Nanobody design against an Nlp family transcriptional regulator from Rhodospirillales

Target sequence: MALANQHPEDVKAAVRKTGITLTALGIRAGIPGATVRKCLYTPCPKGNRVVADYLGLDLFALWPEWYDRDGNRLSSRSRKTSAARSAGHRQKAAAA

Starting nanobody, numbered sequentially along the chain: EVQLVESGGGLVQAGGSLRLSCVASGIILELYMMAWYRQPPGNERDWVATIAREHTNYADSVKGRFTVSRDNAKNTLYLQMNSLEPEDTATYYCWDVGSRIWGQGTLVTVSS

Folding the sequences together gives this model.
Amino acid sequence: MALANQHPEDVKAAVRKTGITLTALGIRAGIPGATVRKCLYTPCPKGNRVVADYLGLDLFALWPEWYDRDGNRLSSRSRKTSAARSAGHRQKAAAA
Amino acid sequence: EVQLVESGGGLVQAGGSLRLSCVASGIILELYMMAWYRQPPGNERDWVATIAREHTNYADSVKGRFTVSRDNAKNTLYLQMNSLEPEDTATYYCWDVGSRIWGQGTLVTVSS
Repeated sequence: MALANQHPEDVKAAVRKTGITLTALGIRAGIPGATVRKCLYTPCPKGNRVVADYLGLDLFALWPEWYDRDGNRLSSRSRKTSAARSAGHRQKAAAA
Repeated sequence: EVQLVESGGGLVQAGGSLRLSCVASGIILELYMMAWYRQPPGNERDWVATIAREHTNYADSVKGRFTVSRDNAKNTLYLQMNSLEPEDTATYYCWDVGSRIWGQGTLVTVSS
């Protein structure tokens, strides 16, 4: 079956259970707390990377609908079966 | 008090199977993100798999061989390990991602 993104409330709860807020996580990463919150609902590589790194998980582990197994962002158009799949030539995430 | 207790580890020959259990008390697993990690001798802990609600994701190194499941009535997380290889030798830990609680670990040794 198709892989599904983790529910935004599950991701939010996971962060909060570590003892910090999404706002605090944003401050740590130099992005607005609102951006961190929004990235749970729509692809935002900077915010998504911040959350994934904090939880110790790959982007794919949290958002397989938005990222491939290498952490490269999928486009809506390229995830259609325009089939070549090679259309996903997006660069890998920056070096760690 | 919150506790996670792993069990089911042991010595097994390559190609064999084991099922690990992680029994939780003091928390309800069904609503939270859980993970399995392993720590090979002399190495750092490595992520193995994550489960939240109904979705499970796996590290590439265990793909097709390991399966995570959860029995919410028993508040227990399982790791079914098939086609074990010597490289799977490690102490396996269950991890509650949100509360950052580790279990005690259970040792799996895979011999040739």

All structures and effects described here are computational predictions, and none was measured in the laboratory.

1. Asn57→Leu, in the nanobody's CDR2, is predicted to be damaging relative to the starting design. A small polar amide gives way to a hydrophobic branch. Neither sequence settles into a reliable position on the target, so no particular contact can explain the decline.

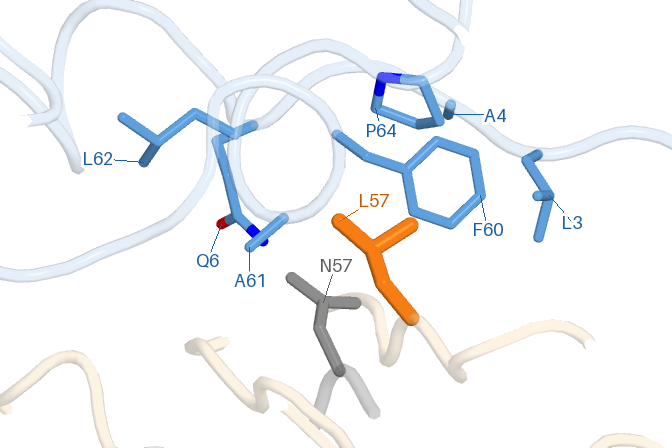
Asn57→Leu with target Ala4, Gln6 and Ala61 among the residues drawn; the old side chain is gray, the new one orange and the target's residues blue. Throughout, dashed lines are the polar contacts of just the one model drawn; the discussion ignores those that don't recur across predictions.

2. Met33→Leu + Asp96→Leu is expected to give a weaker binder than the start. The first mutation puts a branched side chain in CDR1, and the second removes a negative charge from CDR3. The binding mode remains uncertain, and the two effects cannot be separated.

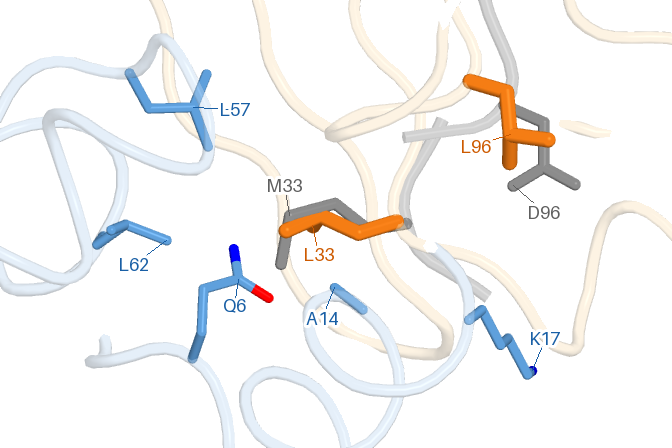
Met33→Leu + Asp96→Leu with target Gln6, Ala14, Lys17, Leu57 and Leu62.

3. Leu31→Met + Gly98→Tyr is predicted to be tolerated, with affinity about unchanged. CDR1 trades one hydrophobic residue for another while CDR3 gains an aromatic ring, but there is still no dependable model of the complex. The starting sequence remains the best design so far.

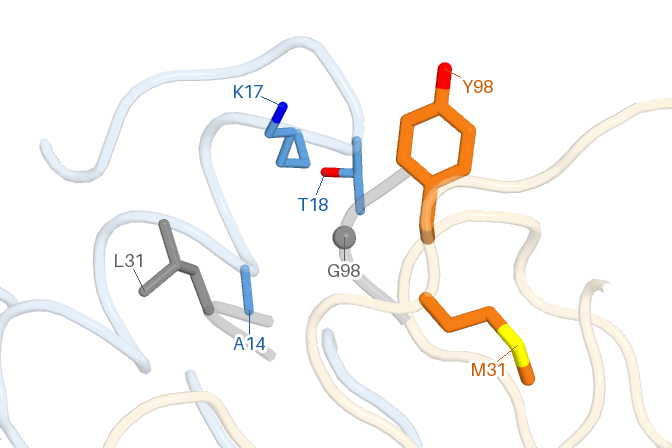
Leu31→Met + Gly98→Tyr with target Ala14, Lys17 and Thr18.

4. With Leu31→Asp + Gly98→Lys, predicted affinity is much higher, and this becomes the best design so far. A well-defined complex appears for the first time. Binder Asp31 in CDR1 forms a salt bridge with target Lys17, while Lys98 in CDR3 lies against target Lys17 and Thr18. The carboxylate plausibly supplies a charge partner that leucine could not, and the long lysine offers contact surface that glycine lacks. Because the mutations arrive together, neither can take the credit alone.

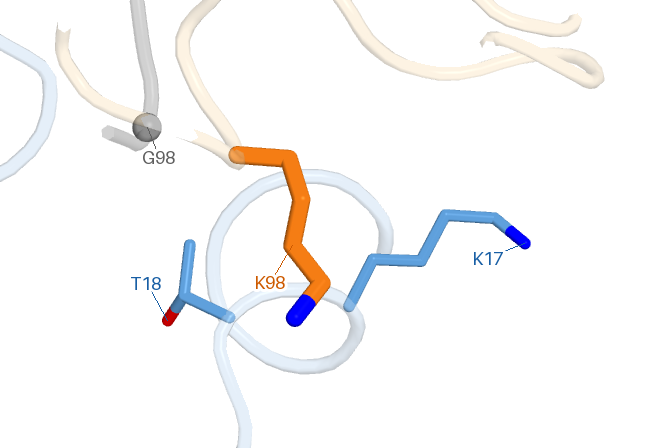
Gly98→Lys with target Lys17 and Thr18, the old binder laid onto the new pose.

5. Tyr32→Asp, in CDR1, is predicted to be advantageous. The tyrosine rested against target Lys17, whereas the aspartate forms a salt bridge with it. This lysine, on a target helix, seems better served by an opposite charge than by an aromatic ring. Binder Lys98 now has its positive charge close to target Lys17, a repulsion that the acidic CDR1 may offset. The best design so far now carries Asp31, Asp32 and Lys98.

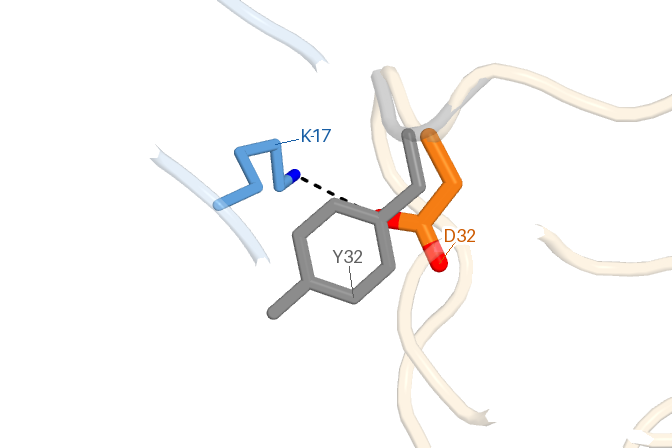
Tyr32→Asp with target Lys17.

6. Thr56→Pro + Ser99→Asn is expected to make a far weaker binder. Neither position, in CDR2 and CDR3 respectively, has a consistent contact with the target before or after. The losses occur elsewhere: binder Glu54 gives up its backbone hydrogen bond and packing with target Asp10, and binder Glu30 loses its salt bridge to target Lys17. An indirect effect on loop shape is plausible, though this pair does not show which mutation causes it.

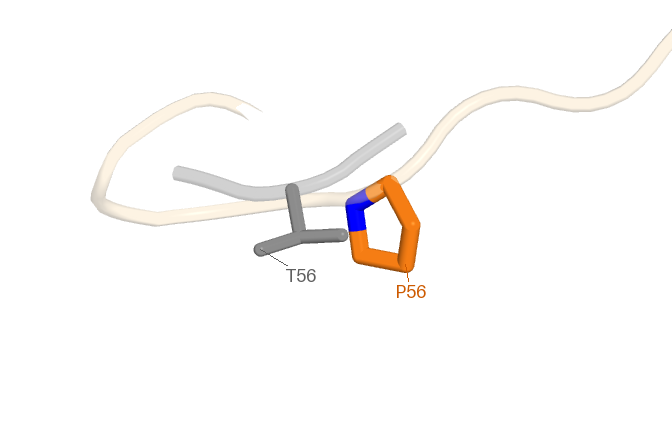
Thr56→Pro, with no target residue close enough to be drawn.

7. Tyr58→Gly + Arg100→Glu is predicted to be severely damaging. Binder Tyr58 in CDR2 only grazed target Leu3, but Arg100 in CDR3 lay against target Tyr54 and hydrogen-bonded to both its side chain and its backbone. The variant has no reliable binding mode. Glutamate cannot replace arginine as a hydrogen-bond donor, which may be the problem, although removing the tyrosine ring could also unsettle the nanobody itself.

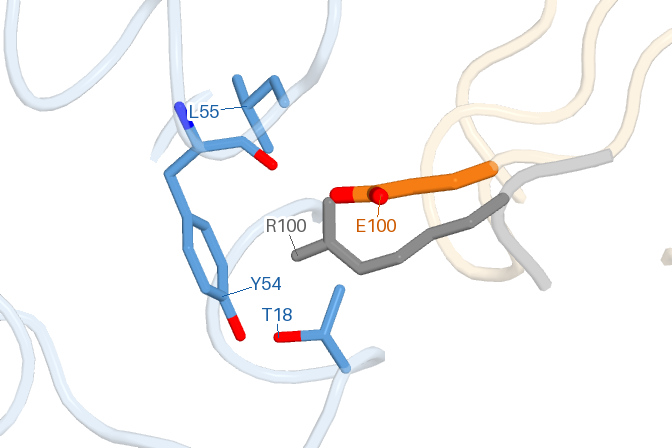
Arg100→Glu with target Thr18, Tyr54 and Leu55, the variant laid onto the earlier design's pose.

8. For Asp32→His + Lys98→Gly, predicted affinity is lower. Binder His32 touches target Lys17 without the salt bridge that aspartate made, and Gly98 hardly reaches target Lys17 and Thr18. The nanobody shifts: its Glu30 and Asp31 also lose their salt bridges, and new contacts, such as binder Met33 with target Leu62, do not compensate. Removing the repulsion between the lysines is apparently not enough when the favorable charge pairing goes too.

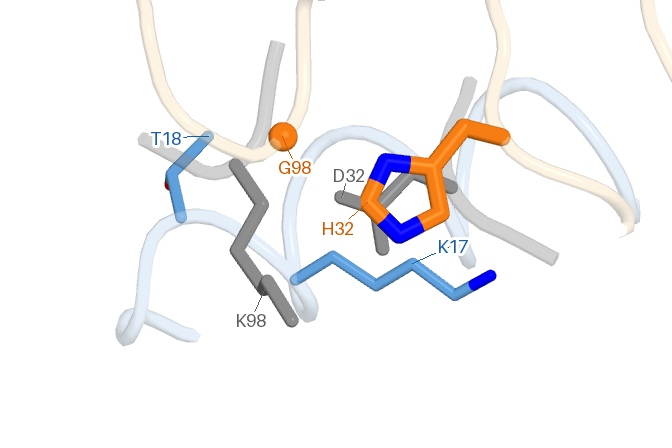
Asp32→His + Lys98→Gly with target Lys17 and Thr18.

9. Thr56→Pro on its own is predicted to be strongly damaging. The threonine had no lasting target contact, and the proline only brushes target Gln6. Its neighbors suffer, with binder Glu54 no longer resting on target Asp10 and binder His55 leaving target His7. Proline restricts the backbone and lacks an amide hydrogen, so it probably distorts CDR2. This mutation is enough to account for a loss as large as that in variant 6.

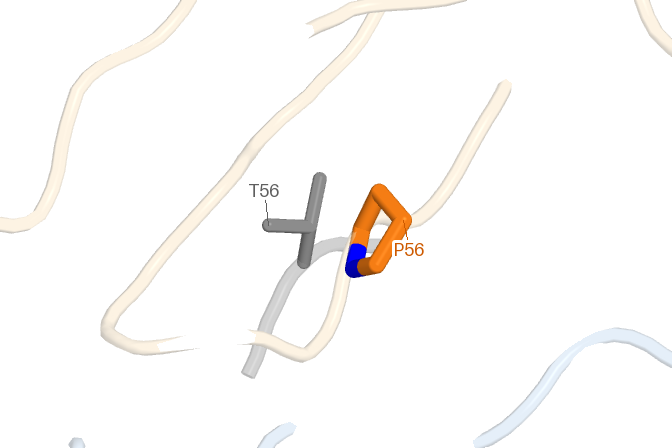
Thr56→Pro, with no target residue near enough to appear.

10. A weaker binder is expected from His55→Leu in CDR2. The histidine lay against target His7 and hydrogen-bonded to target Asp10 through both side chain and backbone. Leucine instead sits against target Ala4 and Gln6, with a backbone hydrogen bond to the latter, and binder Glu54 also loses its hold on target Asp10. A nonpolar side chain seems poorly suited to keeping the loop beside this acidic residue.

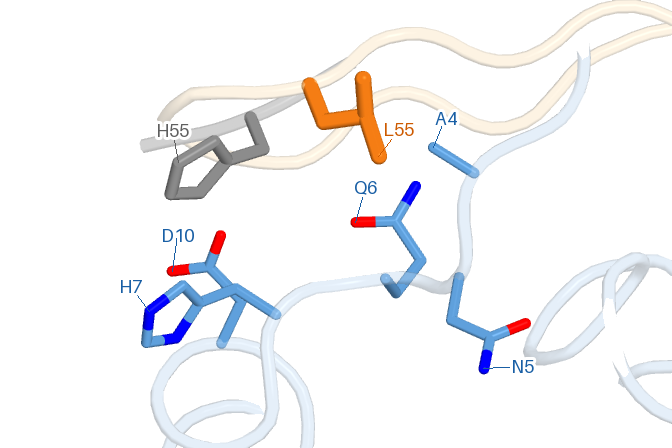
His55→Leu with target Ala4, Asn5, Gln6, His7 and Asp10.

11. Tyr58→Glu + Arg100→Val gives a much lower predicted affinity. As in variant 7, the complex can no longer be placed with confidence. Valine is too short and nonpolar to reproduce the hydrogen bonds from binder Arg100 to target Tyr54. Both variants therefore point toward the arginine, but both also replace binder Tyr58, so its importance remains an inference.

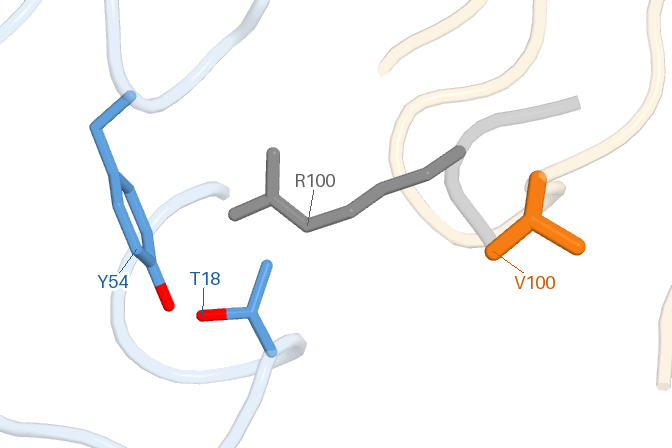
Arg100→Val with target Thr18 and Tyr54, the variant laid onto the earlier design's pose.

12. Met33→Leu, this time alone, is predicted to be highly damaging. The CDR1 methionine stretched across target Gln6, Asp10 and Ala14, whereas leucine keeps only the contact with Ala14. Binder His55 also loses its side-chain hydrogen bond to target Asp10. Both residues are hydrophobic, so the likely difference is shape: the flexible, unbranched methionine follows a surface that the shorter leucine cannot span.

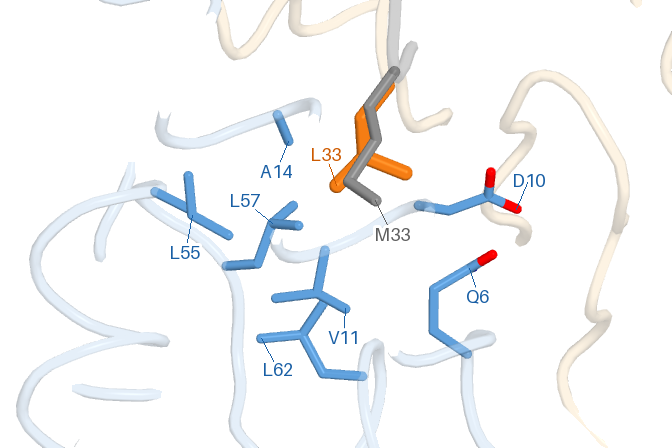
Met33→Leu with nearby target residues, including Gln6, Asp10 and Ala14.

13. Ala52→Asp + Trp95→Val is expected to bind far more weakly. Binder Ala52 in CDR2 sat against target Asp10. Trp95 in CDR3 covered target Gly56 and Leu57 and hydrogen-bonded to the backbone of target Leu55. No trustworthy binding mode survives. Either mutation could be responsible, since aspartate would face a like charge and valine lacks both the broad ring and the hydrogen-bond donor of tryptophan.

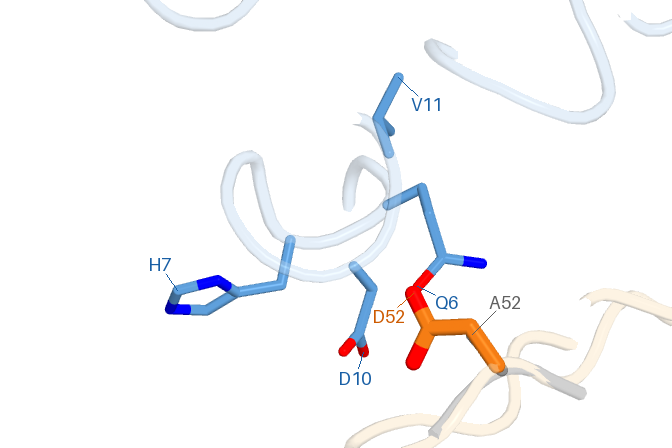
Ala52→Asp with target Gln6, His7, Asp10 and Val11, the variant laid onto the earlier design's pose.

14. Predicted affinity is lower with Met33→Tyr + Thr50→Leu. Binder Tyr33 keeps the methionine's contacts and adds a hydrogen bond to target Gln6. In CDR2, Leu50 presses against target Gln6, Leu57 and Ala61, where threonine only skimmed Gln6 and Ala61. However, the nanobody moves. Binder Arg53 gains a salt bridge to target Asp10, while binder Ala52 loses its contact and Glu54 its backbone hydrogen bond with that residue. The added bulk may improve local contact at the expense of the overall fit.

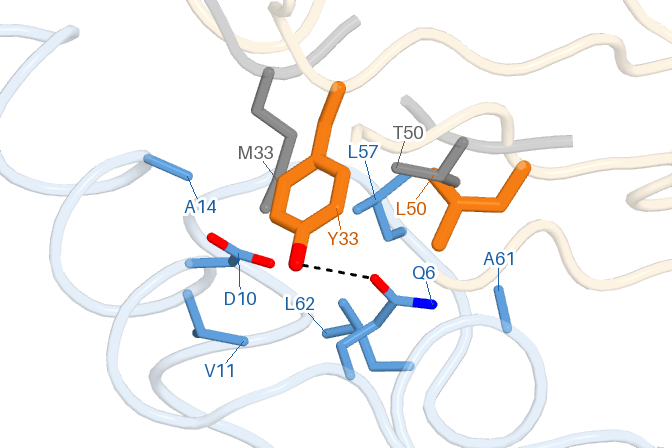
Met33→Tyr + Thr50→Leu with nearby target residues, including Gln6, Asp10, Ala14, Leu57 and Ala61.

15. Ala52→Asn is predicted to be very damaging. Asparagine still touches target Asp10, as alanine did, but binder Glu54 loses its packing and backbone hydrogen bond there. Since even an uncharged replacement is costly, space at this position is probably tight. Crowding could likewise have contributed to the result with the similarly sized aspartate in variant 13.

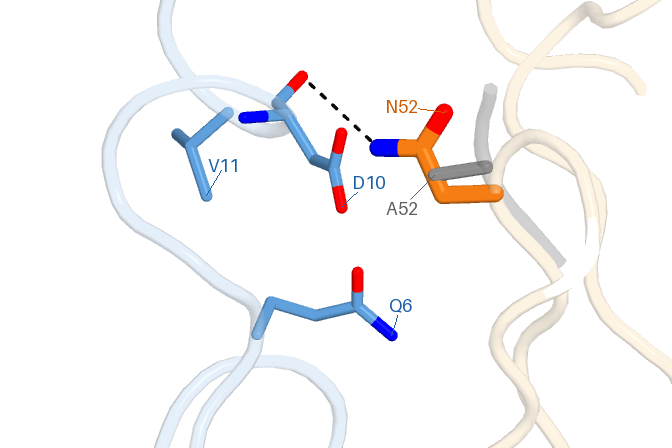
Ala52→Asn with target Gln6, Asp10 and Val11.

16. His55→Leu + Lys98→Gly is expected to be a weaker binder. Binder Leu55 loses the histidine's hydrogen bonds to target Asp10 and only skims that residue and target Ala4 to Gln6. Gly98 removes the charge repulsion with target Lys17, along with most of the contact. New interactions from binder Thr50 to target Gln6 and Ala61 do not make up the difference. His55→Leu was already unfavorable alone, so the cost of losing the lysine is unclear.

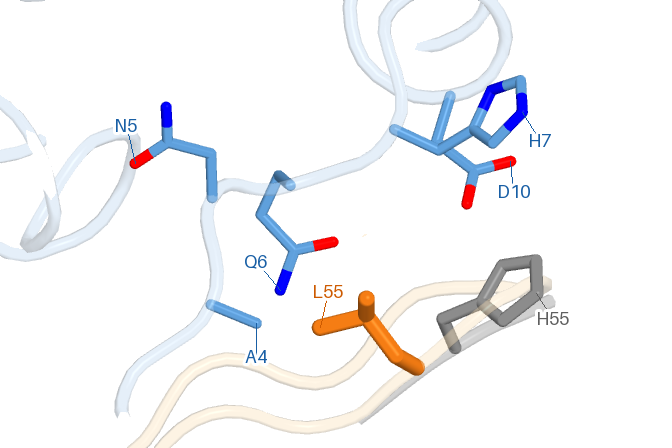
His55→Leu with target Ala4, Asn5, Gln6, His7 and Asp10.

17. Glu54→Ile, in CDR2, is predicted to be tolerated, with no clear gain or loss. Isoleucine keeps the packing and backbone hydrogen bond with target Asp10 and also reaches target His7, suggesting that backbone placement matters more here than side-chain charge. Binder Arg53 gains a backbone hydrogen bond to target Asp10, perhaps balancing the side-chain bond that binder His55 loses. The salt bridge from binder Glu30 to target Lys17 disappears, as in many weaker variants, so that loss alone is unlikely to explain them. The mutation is not carried forward.

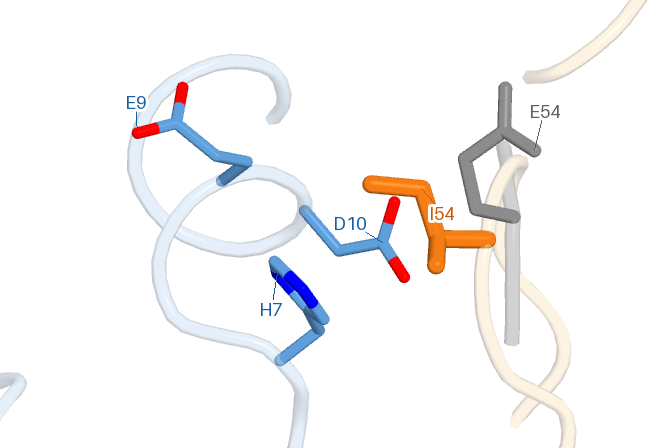
Glu54→Ile with target His7, Glu9 and Asp10.

18. With Ala35→Leu + Tyr58→Phe, predicted affinity is far lower. In CDR1, Leu35 makes fuller contact with target Leu57 than alanine did, while binder Phe58 grazes target Leu3 just as tyrosine did. Nearby, the binder's framework Tyr37 loses its hydrogen bond to the backbone of target Asp58. Crowding by the leucine is a possible cause, but the missing tyrosine hydroxyl may also matter, and the contacts explain little of so large a drop.

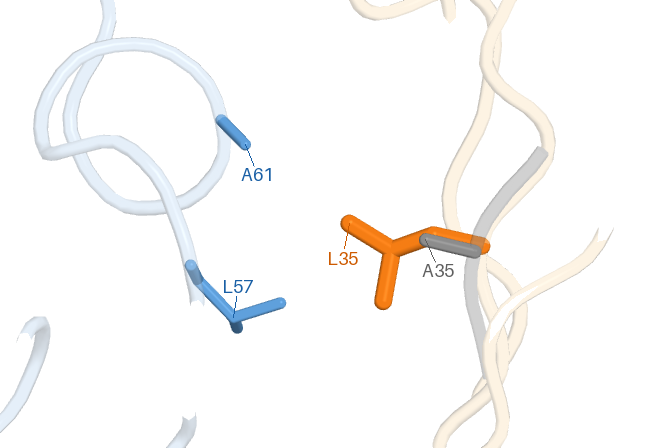
Ala35→Leu with target Leu57 and Ala61.

The best design overall is variant 5, which carries Leu31→Asp + Tyr32→Asp + Gly98→Lys. It has a confidently modelled interface and is expected to be a much stronger binder than the start.

Final sequence: EVQLVESGGGLVQAGGSLRLSCVASGIILEDDMMAWYRQPPGNERDWVATIAREHTNYADSVKGRFTVSRDNAKNTLYLQMNSLEPEDTATYYCWDVKSRIWGQGTLVTVSS

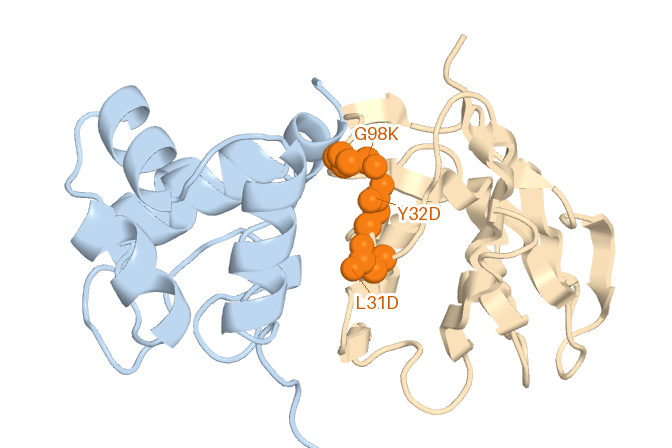
The whole final complex, with the target pale blue, the binder pale orange and the side chains that differ from the start as orange spheres.

The predictions favor an acidic CDR1 facing target Lys17, which pairs with binder Glu30, Asp31 and Asp32. The evidence is clearest for Asp32, the only retained mutation tested alone. Binder Lys98 adds contact there despite its charge, though its separate value is unresolved.

Around target Asp10, the predictions favor a close fit: a long, flexible methionine at binder position 33, a small alanine at 52 and a hydrogen-bonding histidine at 55. Binder position 54 accepts glutamate or isoleucine, both of which keep the backbone hydrogen bond.

Along target Tyr54 to Asp58, the modelled interface relies on the hydrogen-bond donors of binder Arg100, Trp95 and Tyr37, with Trp95 and Val97 covering target Leu57. The binder's framework extends the surface, placing Trp47 against target Phe60 and Ala61 and Asp46 opposite target Arg90. These assignments rest on modelled contacts or paired mutations and are less certain.

The predictions argue against proline at binder position 56, leucine at 33 or 55, and a larger residue at 52. They also suggest caution in adding bulk at binder positions 35 and 50 or replacing Tyr58, Trp95 or Arg100. Extra local contact often accompanies a lower predicted affinity on this target, so a new side chain should be judged by what happens to its neighbors as well.